# Reading a minibinder interface on an iron ABC transporter ATP-binding protein

The surface this binder covered was built around a target helix with exposed aromatic side chains, with an arginine-rich stretch just beyond it and loops bearing phenylalanine, proline and leucine alongside. The target was an iron ABC transporter ATP-binding protein from Actinomycetes, possibly a single domain of it, and the binder was a helical miniprotein of 71 residues. Every structure and binding outcome here came from a computational prediction, and none was measured.

Target sequence: MVEGLDLALDERPLVMIGPNGAGKSTVLRLMAGQLRPRSGRIEYAGKIGFAPQFTPVLPNFTVEQQVRYAGWLSGLSRREAARSAGPALARANLEALARRPARQTSGGERARLGIACALATDPDLLLLDEPTASLDPLARESVSEVLTELAGAGTRLVVTSHTATEVRPPFERLIVLDHGVVRFDGSLGEFFDNAHDDRVVAAFAQALRVH

Starting binder: RSKALEKLIKWLEEIDSLDDDEFHELEKKITKLYLDYDDDDDEDEEEFRETQRKLYARVTERQYEIAKRNQ

Predicted complex (target, then binder):
């Protein structure tokens, strides 16, 4: 899978792209501390939030309760989780839905709920696994607006995608993965101006054909 | 060790051996612990929170695997 990978993050919002099975989710989960690396190492001094591709919801929880629960599971006291839920919902544009049963959220609302849950601890770095996969264009835009505002407020972003949807602002750095190997790491400008390596072009083209 | 911490440790040890139905029942137990939890009963706060975070990581991973299979 992904072995010996050292990834240096900077301030630029990062999108990692590649076909399914390229190692994107594994890299992201290693960064989130959910897996231990076999080689290499992961160093980050700040708080990390993680939004999985599929946001699970509890049958009897409201949207607000779901965010409180995620905060508690992430190590907050119940009082801390209660205080953090409102701000997290606001940052995910969900405050109007706070009292709605979480099971009654749409795909776009459910994706933003996952982001709110990841924001409960007020992280410096937000990791998102395929945040717009399987969403229609309007739902994708609602998630993209949240991500743009988070980046503008100073939250570092790393997203994975198997399509070109996020190869645009607010993202500024692109990594192309293929079978656990980094084929490209650079700015979007560098990619489009100088993508003459056939393996990089092939990996990107393969990702773009998967729908 | 508090009773709550003992439950978290036990669940962390068991979670990888559970089938999907047993995992769903575990999720209910974690929810019940949350709903009943009293912040003022934390005797070993650091170990409790570390165990919480570890359990959450494993729960999240399992939820992802289940969701991926049903896609």
């Amino acid at each position: 899978m992904v072995e010996g990978l050292d990834l240096a993050l900077d301030e630029r919002p990062l999108v990692m792209i590649g076909p399914n099975g390229a190692g994107k989710s594994t890299v992201l989960r290693l960064m989130a501390g959910q897996l231990r690396p076999r080689s290499g190492r992961i160093e980050y001094a700040g708080k990390i939030g993680f939004a999985p591709q599929f946001t699970p919801v509890l049958p009897n929880f409201t949207v607000e309760q779901q965010v409180r629960y995620a905060g508690w599971l992430s190590g907050l006291s119940r009082r801390e989780a209660a205080r953090s839920a409102g701000p997290a919902l606001a940052r995910a544009n969900l405050e109007a839905l706070a009292r709605r049963p979480a099971r009654q959220t749409s795909g776009g609302e459910r994706a933003r709920l996952g982001i709110a849950c990841a924001l409960a601890t007020d992280p410096d770095l937000l990791l998102l696994d395929e945040p717009t996969a399987s969403l229609d264009p309007l739902a994708r835009e609602s998630v993209s607006e949240v991500l743009t505002e988070l980046a503008g407020a100073g939250t570092r972003l790393v997203v994975t995608s198997h399509t070109a949807t996020e190869v645009r602002p607010p993202f500024e750095r692109l990594i192309v993965l293929d079978h656990g190997v980094v084929r490209f790491d650079g700015s979007l400008g560098e990619f489009f101006d100088n993508a003459h390596d056939d393996r990089v072009v092939a990996a990107f083209a393969q990702a773009l054909r998967v729908h | 060790r508090s009773k709550a911490l003992e439950k978290l440790i036990k669940w962390l040890e068991e979670i990888d051996s559970l089938d999907d139905d047993e995992f769903h029942e575990l999720e209910k137990k974690i929810t019940k612990l949350y709903l009943d939890y009293d912040d003022d009963d934390d005797e070993d706060e650091e170990e409790f929170r570390e165990t919480q975070r570890k359990l959450y990581a494993r729960v999240t991973e399992r939820q992802y695997e289940i969701a991926k299979r049903n896609q």

In the starting model, binder helix 2 lay against target F61, Y69 and W72, and the acidic loop after it met target R78 and R79. Binder helix 3 ran from target W72, past Q34 and R29, to F54. Each mutant was made from, and compared with, the best design up to that point, which I call the working design.

## Helix 3 near target R29 and Q34

The swap Y64->W, late in binder helix 3, gave a poorer predicted binder. The tyrosine had rested against target F54, whereas the tryptophan lay against target R29. An indole can sit well on an arginine, but here the larger ring may have fitted poorly beside F54, with the new contact too little to compensate. Y64 stayed.

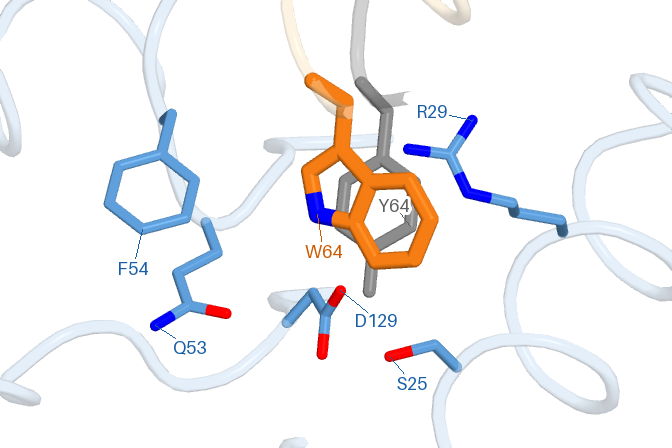
Y64->W with target S25, R29, Q53, F54 and D129, showing the old side chain in gray, the new one in orange and target residues in blue. Only one of the repeated predictions is pictured each time, with dashes for its possible hydrogen bonds; a bond that most other predictions lack is treated as absent in the text.

With A57->S, in the middle of the same helix, predicted affinity was lower. The alanine methyl had touched target Q34, while the serine found no lasting partner. Elsewhere, binder Q52 gained contact with target W72 and L73, and binder L33 came away from target W72. A hydroxyl is costly to take out of water unless it finds a hydrogen bond, which could explain the result, although the shifted contacts may also have contributed. The alanine was retained.

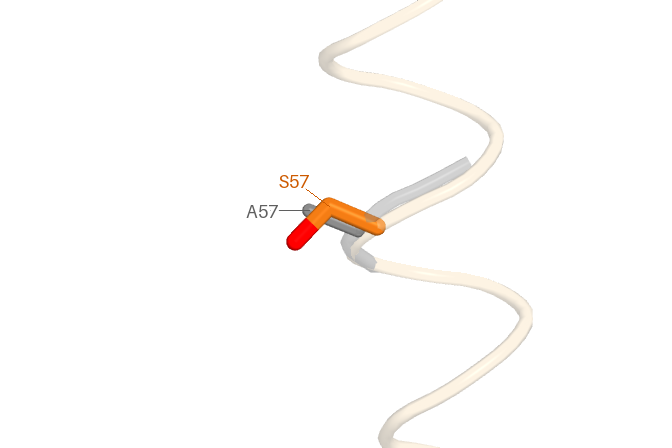
A57->S, with the old binder overlaid on the new pose and no target residue near enough to draw.

The T60->E mutant, about a turn along helix 3 from A57, was predicted to bind better. Threonine had sat against target F50 and P52. Glutamate gave up P52 but still touched F50, and it formed a salt bridge with target R29 and a hydrogen bond to target Q34. Its length probably suited this mixed patch, since the methylenes can lie along a ring while the carboxylate reaches polar partners. This mutant became the working design.

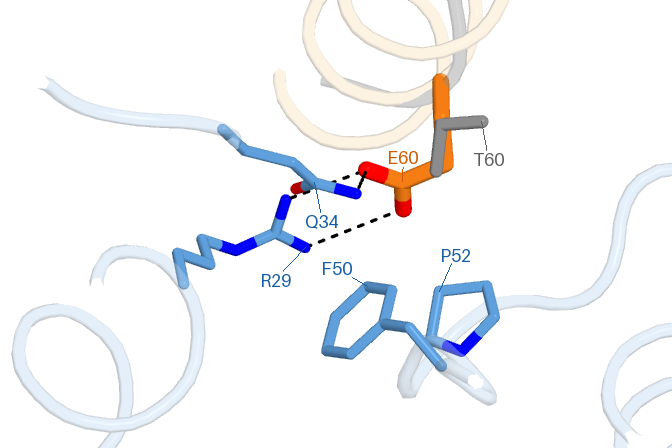
T60->E among target R29, Q34, F50 and P52.

## Helix 2 and the acidic loop

In the binder's loop, D40->Y left predicted affinity about the same. The aspartate's salt bridge with target R79 gave way to a tyrosine leaning on target R78. The neighborhood rearranged too: binder E43 picked up target S77 and R78, while binder L35 lost its backbone hydrogen bond to R78, and binder Y37 and D39 lost touch with target W72 and S77, respectively. Gains and losses may have roughly canceled, and the swap was not kept.

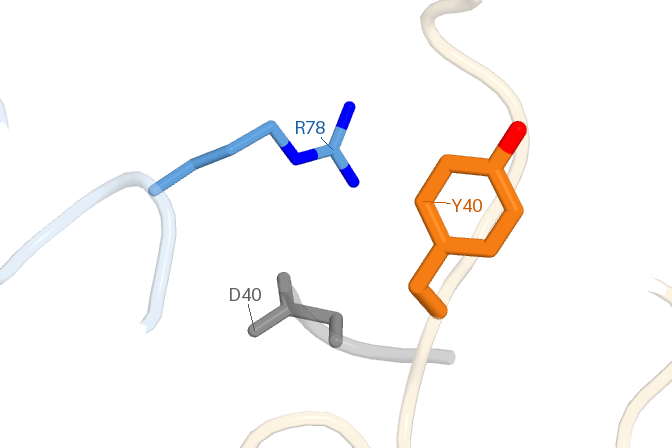
D40->Y beside target R78, with the old binder overlaid on the new pose.

Predicted affinity was higher after T31->V in binder helix 2. Threonine had touched target F61 and hydrogen bonded to target Y69. Valine made no such bonds and instead nestled against target L58, F61 and Y69. The two side chains have nearly the same shape, with a methyl in place of a hydroxyl, so the likely lesson is that this largely nonpolar patch rewarded hydrophobic burial more than hydrogen bonding. V31 joined E60 in the working design.

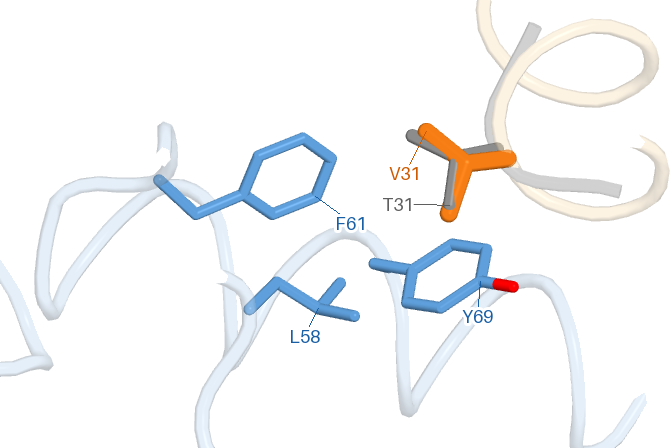
T31->V with target L58, F61 and Y69.

The D36->E mutant, at the end of binder helix 2, was predicted to bind about as well as the working design. Aspartate had only grazed target R78, and glutamate did likewise. The swap preserved the charge and the extra methylene found nothing new to hold, as might be expected at the fringe of an interface. D36 remained.

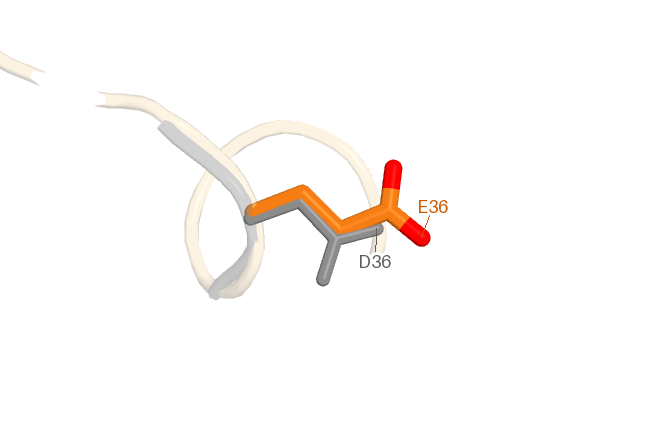
D36->E, with no target residue close enough to appear.

## Helix 3 along target F54 and L73

Near the binder's C terminus, K68->L made no real difference to predicted affinity. Lysine had lain against target F54, which the leucine hardly reached. Lysine has a long aliphatic stem of its own, so a more hydrophobic but shorter residue does not automatically cover a ring better. The working design kept K68.

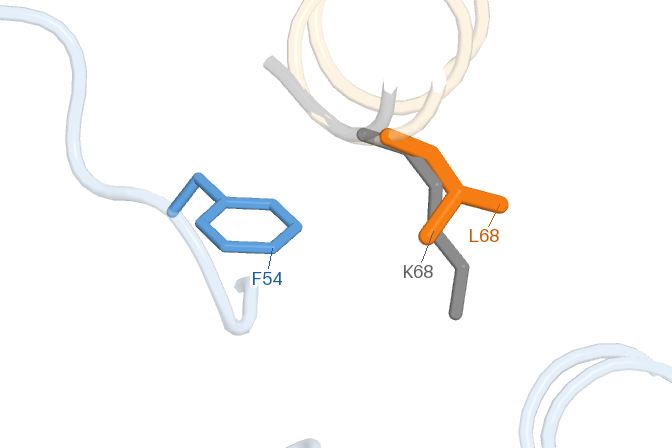
K68->L next to target F54.

Y56->N, in the middle of binder helix 3, was neither a better nor a poorer predicted binder. Tyrosine had covered target L73 and S74, while asparagine still touched L73 and hydrogen bonded to S74. Binder Q52 took over from R49 in lying against target G75, and binder E61 gained a salt bridge with target R29, but binder Y64 and K68 both came off target F54. The new polar contacts may have offset the lost nonpolar ones. The swap was not carried forward.

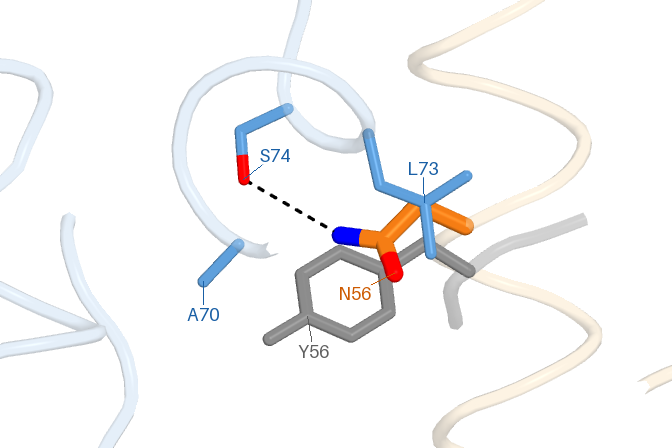
Y56->N with target A70, L73 and S74.

Back at the end of helix 3, K68->V left predicted affinity essentially level. Valine only skimmed target F54, where lysine had made proper contact. Since leucine and valine both loosened this contact at no evident cost, it probably contributed little. Lysine again stayed in place.

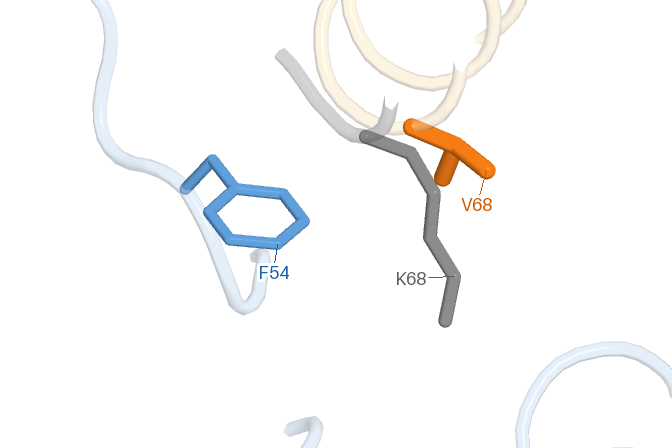
K68->V next to target F54.

## Around target W72 and the turn beyond it

The binder loop mutant Y37->Q was predicted to bind much as before. Tyrosine had rested on target W72 and R78 and made a backbone hydrogen bond to R78, whereas glutamine held nothing consistently. Binder L35 and D39 also lost hydrogen bonds to target R78, and D39 left target S77. In exchange, binder L33 made a backbone hydrogen bond to R78, and binder E43 reached target W72 and S77. The loop seemed to have more than one way to settle here, which may have masked the loss of the ring. Y37 was retained.

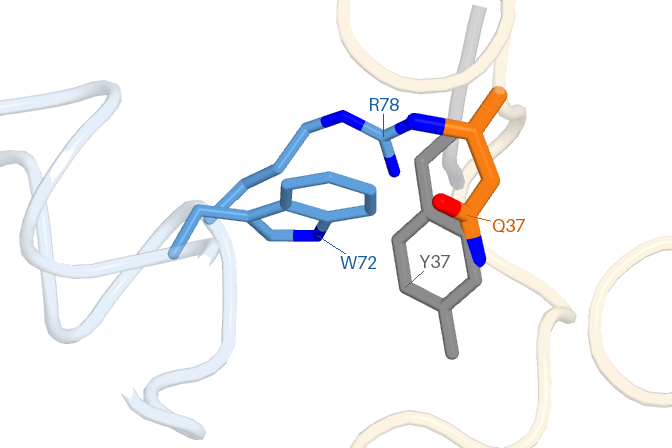
Y37->Q with target W72 and R78.

At the same position, Y37->F gave a comparable predicted binder. Phenylalanine reproduced the tyrosine's contacts with target W72 and R78, including the backbone hydrogen bond. The hydroxyl therefore looked dispensable, and the glutamate-rich and aspartate-rich loop had already tolerated losing the whole ring. The working design did not change.

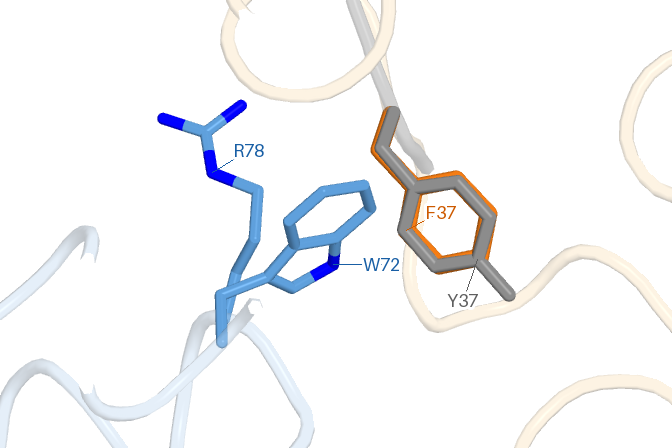
Y37->F with target W72 and R78.

Reversing a charge early in binder helix 3 with R49->E left predicted affinity about where it was. Arginine had touched target G75 and L76, hydrogen bonded to the G75 backbone and formed a salt bridge with target E80. Glutamate merely lay against G75, and binder Y56 lost contact with target S74. The contacts did not explain why these losses cost so little. R49 stayed.

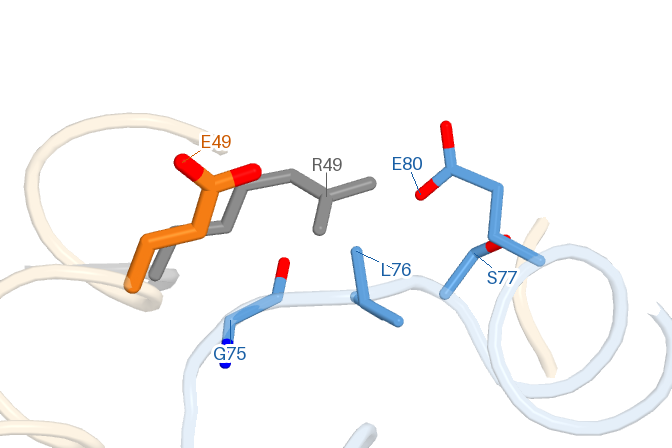
R49->E with target G75, L76, S77 and E80.

The Q52->V mutant, a turn further along, was predicted to bind worse. Glutamine had touched target W72 and hydrogen bonded to its backbone. Valine contacted target Y69, W72 and L73, and the binder shifted on the target. Binder E27 and V31 now met target P59, and binder R49 bonded to the W72 backbone. However, binder V31 left target Y69, L33 left target W72, and L35 lost its hydrogen bond to target R78. The glutamine had plausibly helped hold the binder in register, a job that a short, nonpolar side chain could not do. The swap was dropped.

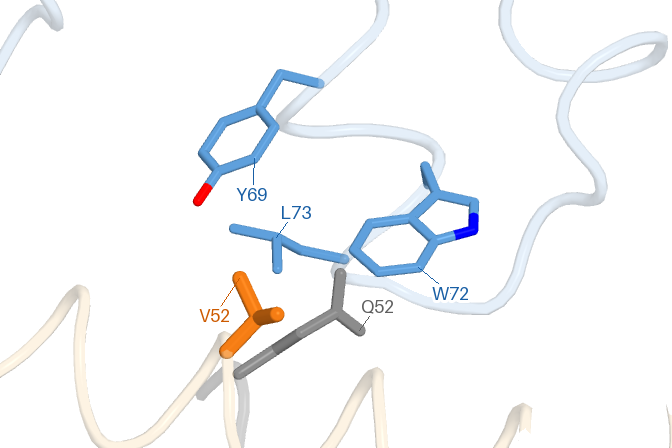
Q52->V with target Y69, W72 and L73, the old binder overlaid on the new pose.

## Helix 3 opposite target P56

Predicted affinity held roughly steady with Q63->W, late in binder helix 3. Glutamine had sat against target P56, and tryptophan did the same. Aromatic rings often pair well with proline, but the extra bulk found no further partner here. The working design kept Q63.

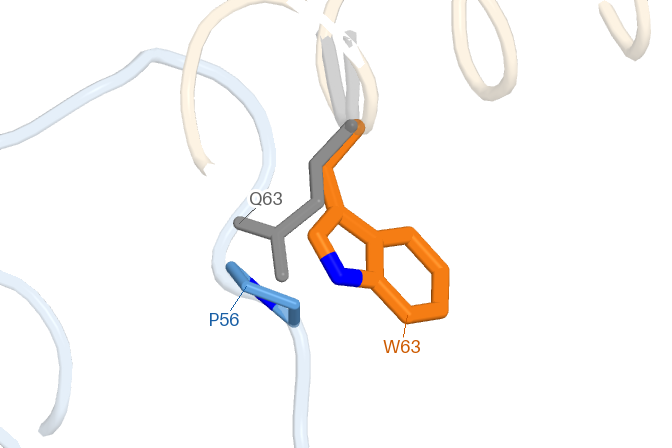
Q63->W beside target P56.

Q63->L, at the same site, produced a poorer predicted binder. Unlike glutamine, leucine did not stay in touch with target P56, and binder K68 also came off target F54. Both glutamine and tryptophan extend further than leucine, so reaching the proline may have mattered more than hydrophobicity. The K68 contact was a less likely cause, given how well swaps there had been tolerated. Glutamine stayed.

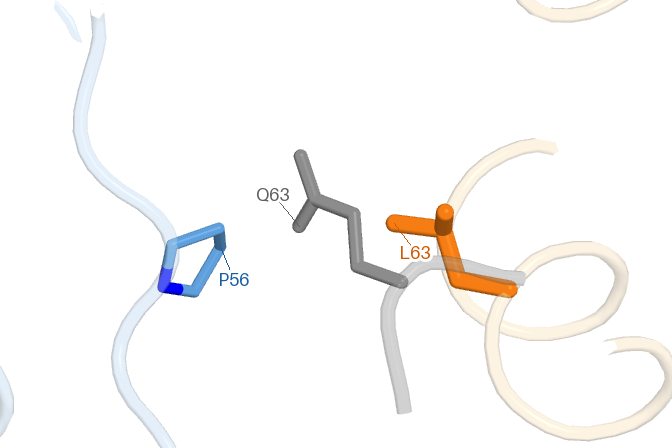
Q63->L beside target P56.

## The interface as a whole

The best design overall carried T60->E and T31->V. It was a far better predicted binder than the starting design, and its interface was modelled with confidence.

Final binder: RSKALEKLIKWLEEIDSLDDDEFHELEKKIVKLYLDYDDDDDEDEEEFRETQRKLYARVEERQYEIAKRNQ

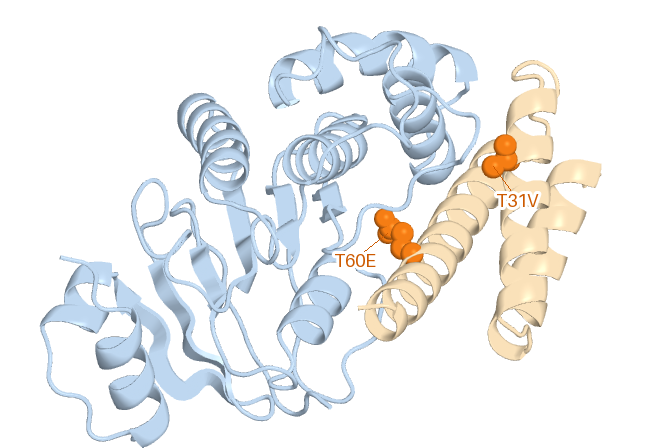
The final complex, with the target in pale blue, the binder in pale orange and the side chains from T31->V and T60->E as orange spheres.

## What this surface asks of a binder

The predictions favored a small hydrophobic residue, valine, at binder position 31 against target L58, F61 and Y69, and a glutamate at position 60 within reach of target Q34. Only the Q34 hydrogen bond of E60 persisted in the final model, so its salt bridge with target R29 was the less certain feature. They also favored keeping glutamine at binder position 52 for the target W72 backbone, alanine at 57, a side chain able to reach target P56 at 63, and tyrosine over tryptophan at 64.

Binder I30, L33, Y34 and F48 covered the target's Y69 and W72 region, and binder D39 engaged target R78 and R79, but none was swapped, so their importance rested on modelled contacts alone. Binder positions 36, 37, 40, 49, 56 and 68 tolerated the swaps tried without a predicted gain.

The predictions argued against a hydroxyl with no partner at binder position 57, a bulkier ring at 64, and shorter, branched hydrophobic residues in place of the glutamines at 52 and 63. Added hydrophobicity was favored only where it preserved the side chain's shape and faced a nonpolar patch.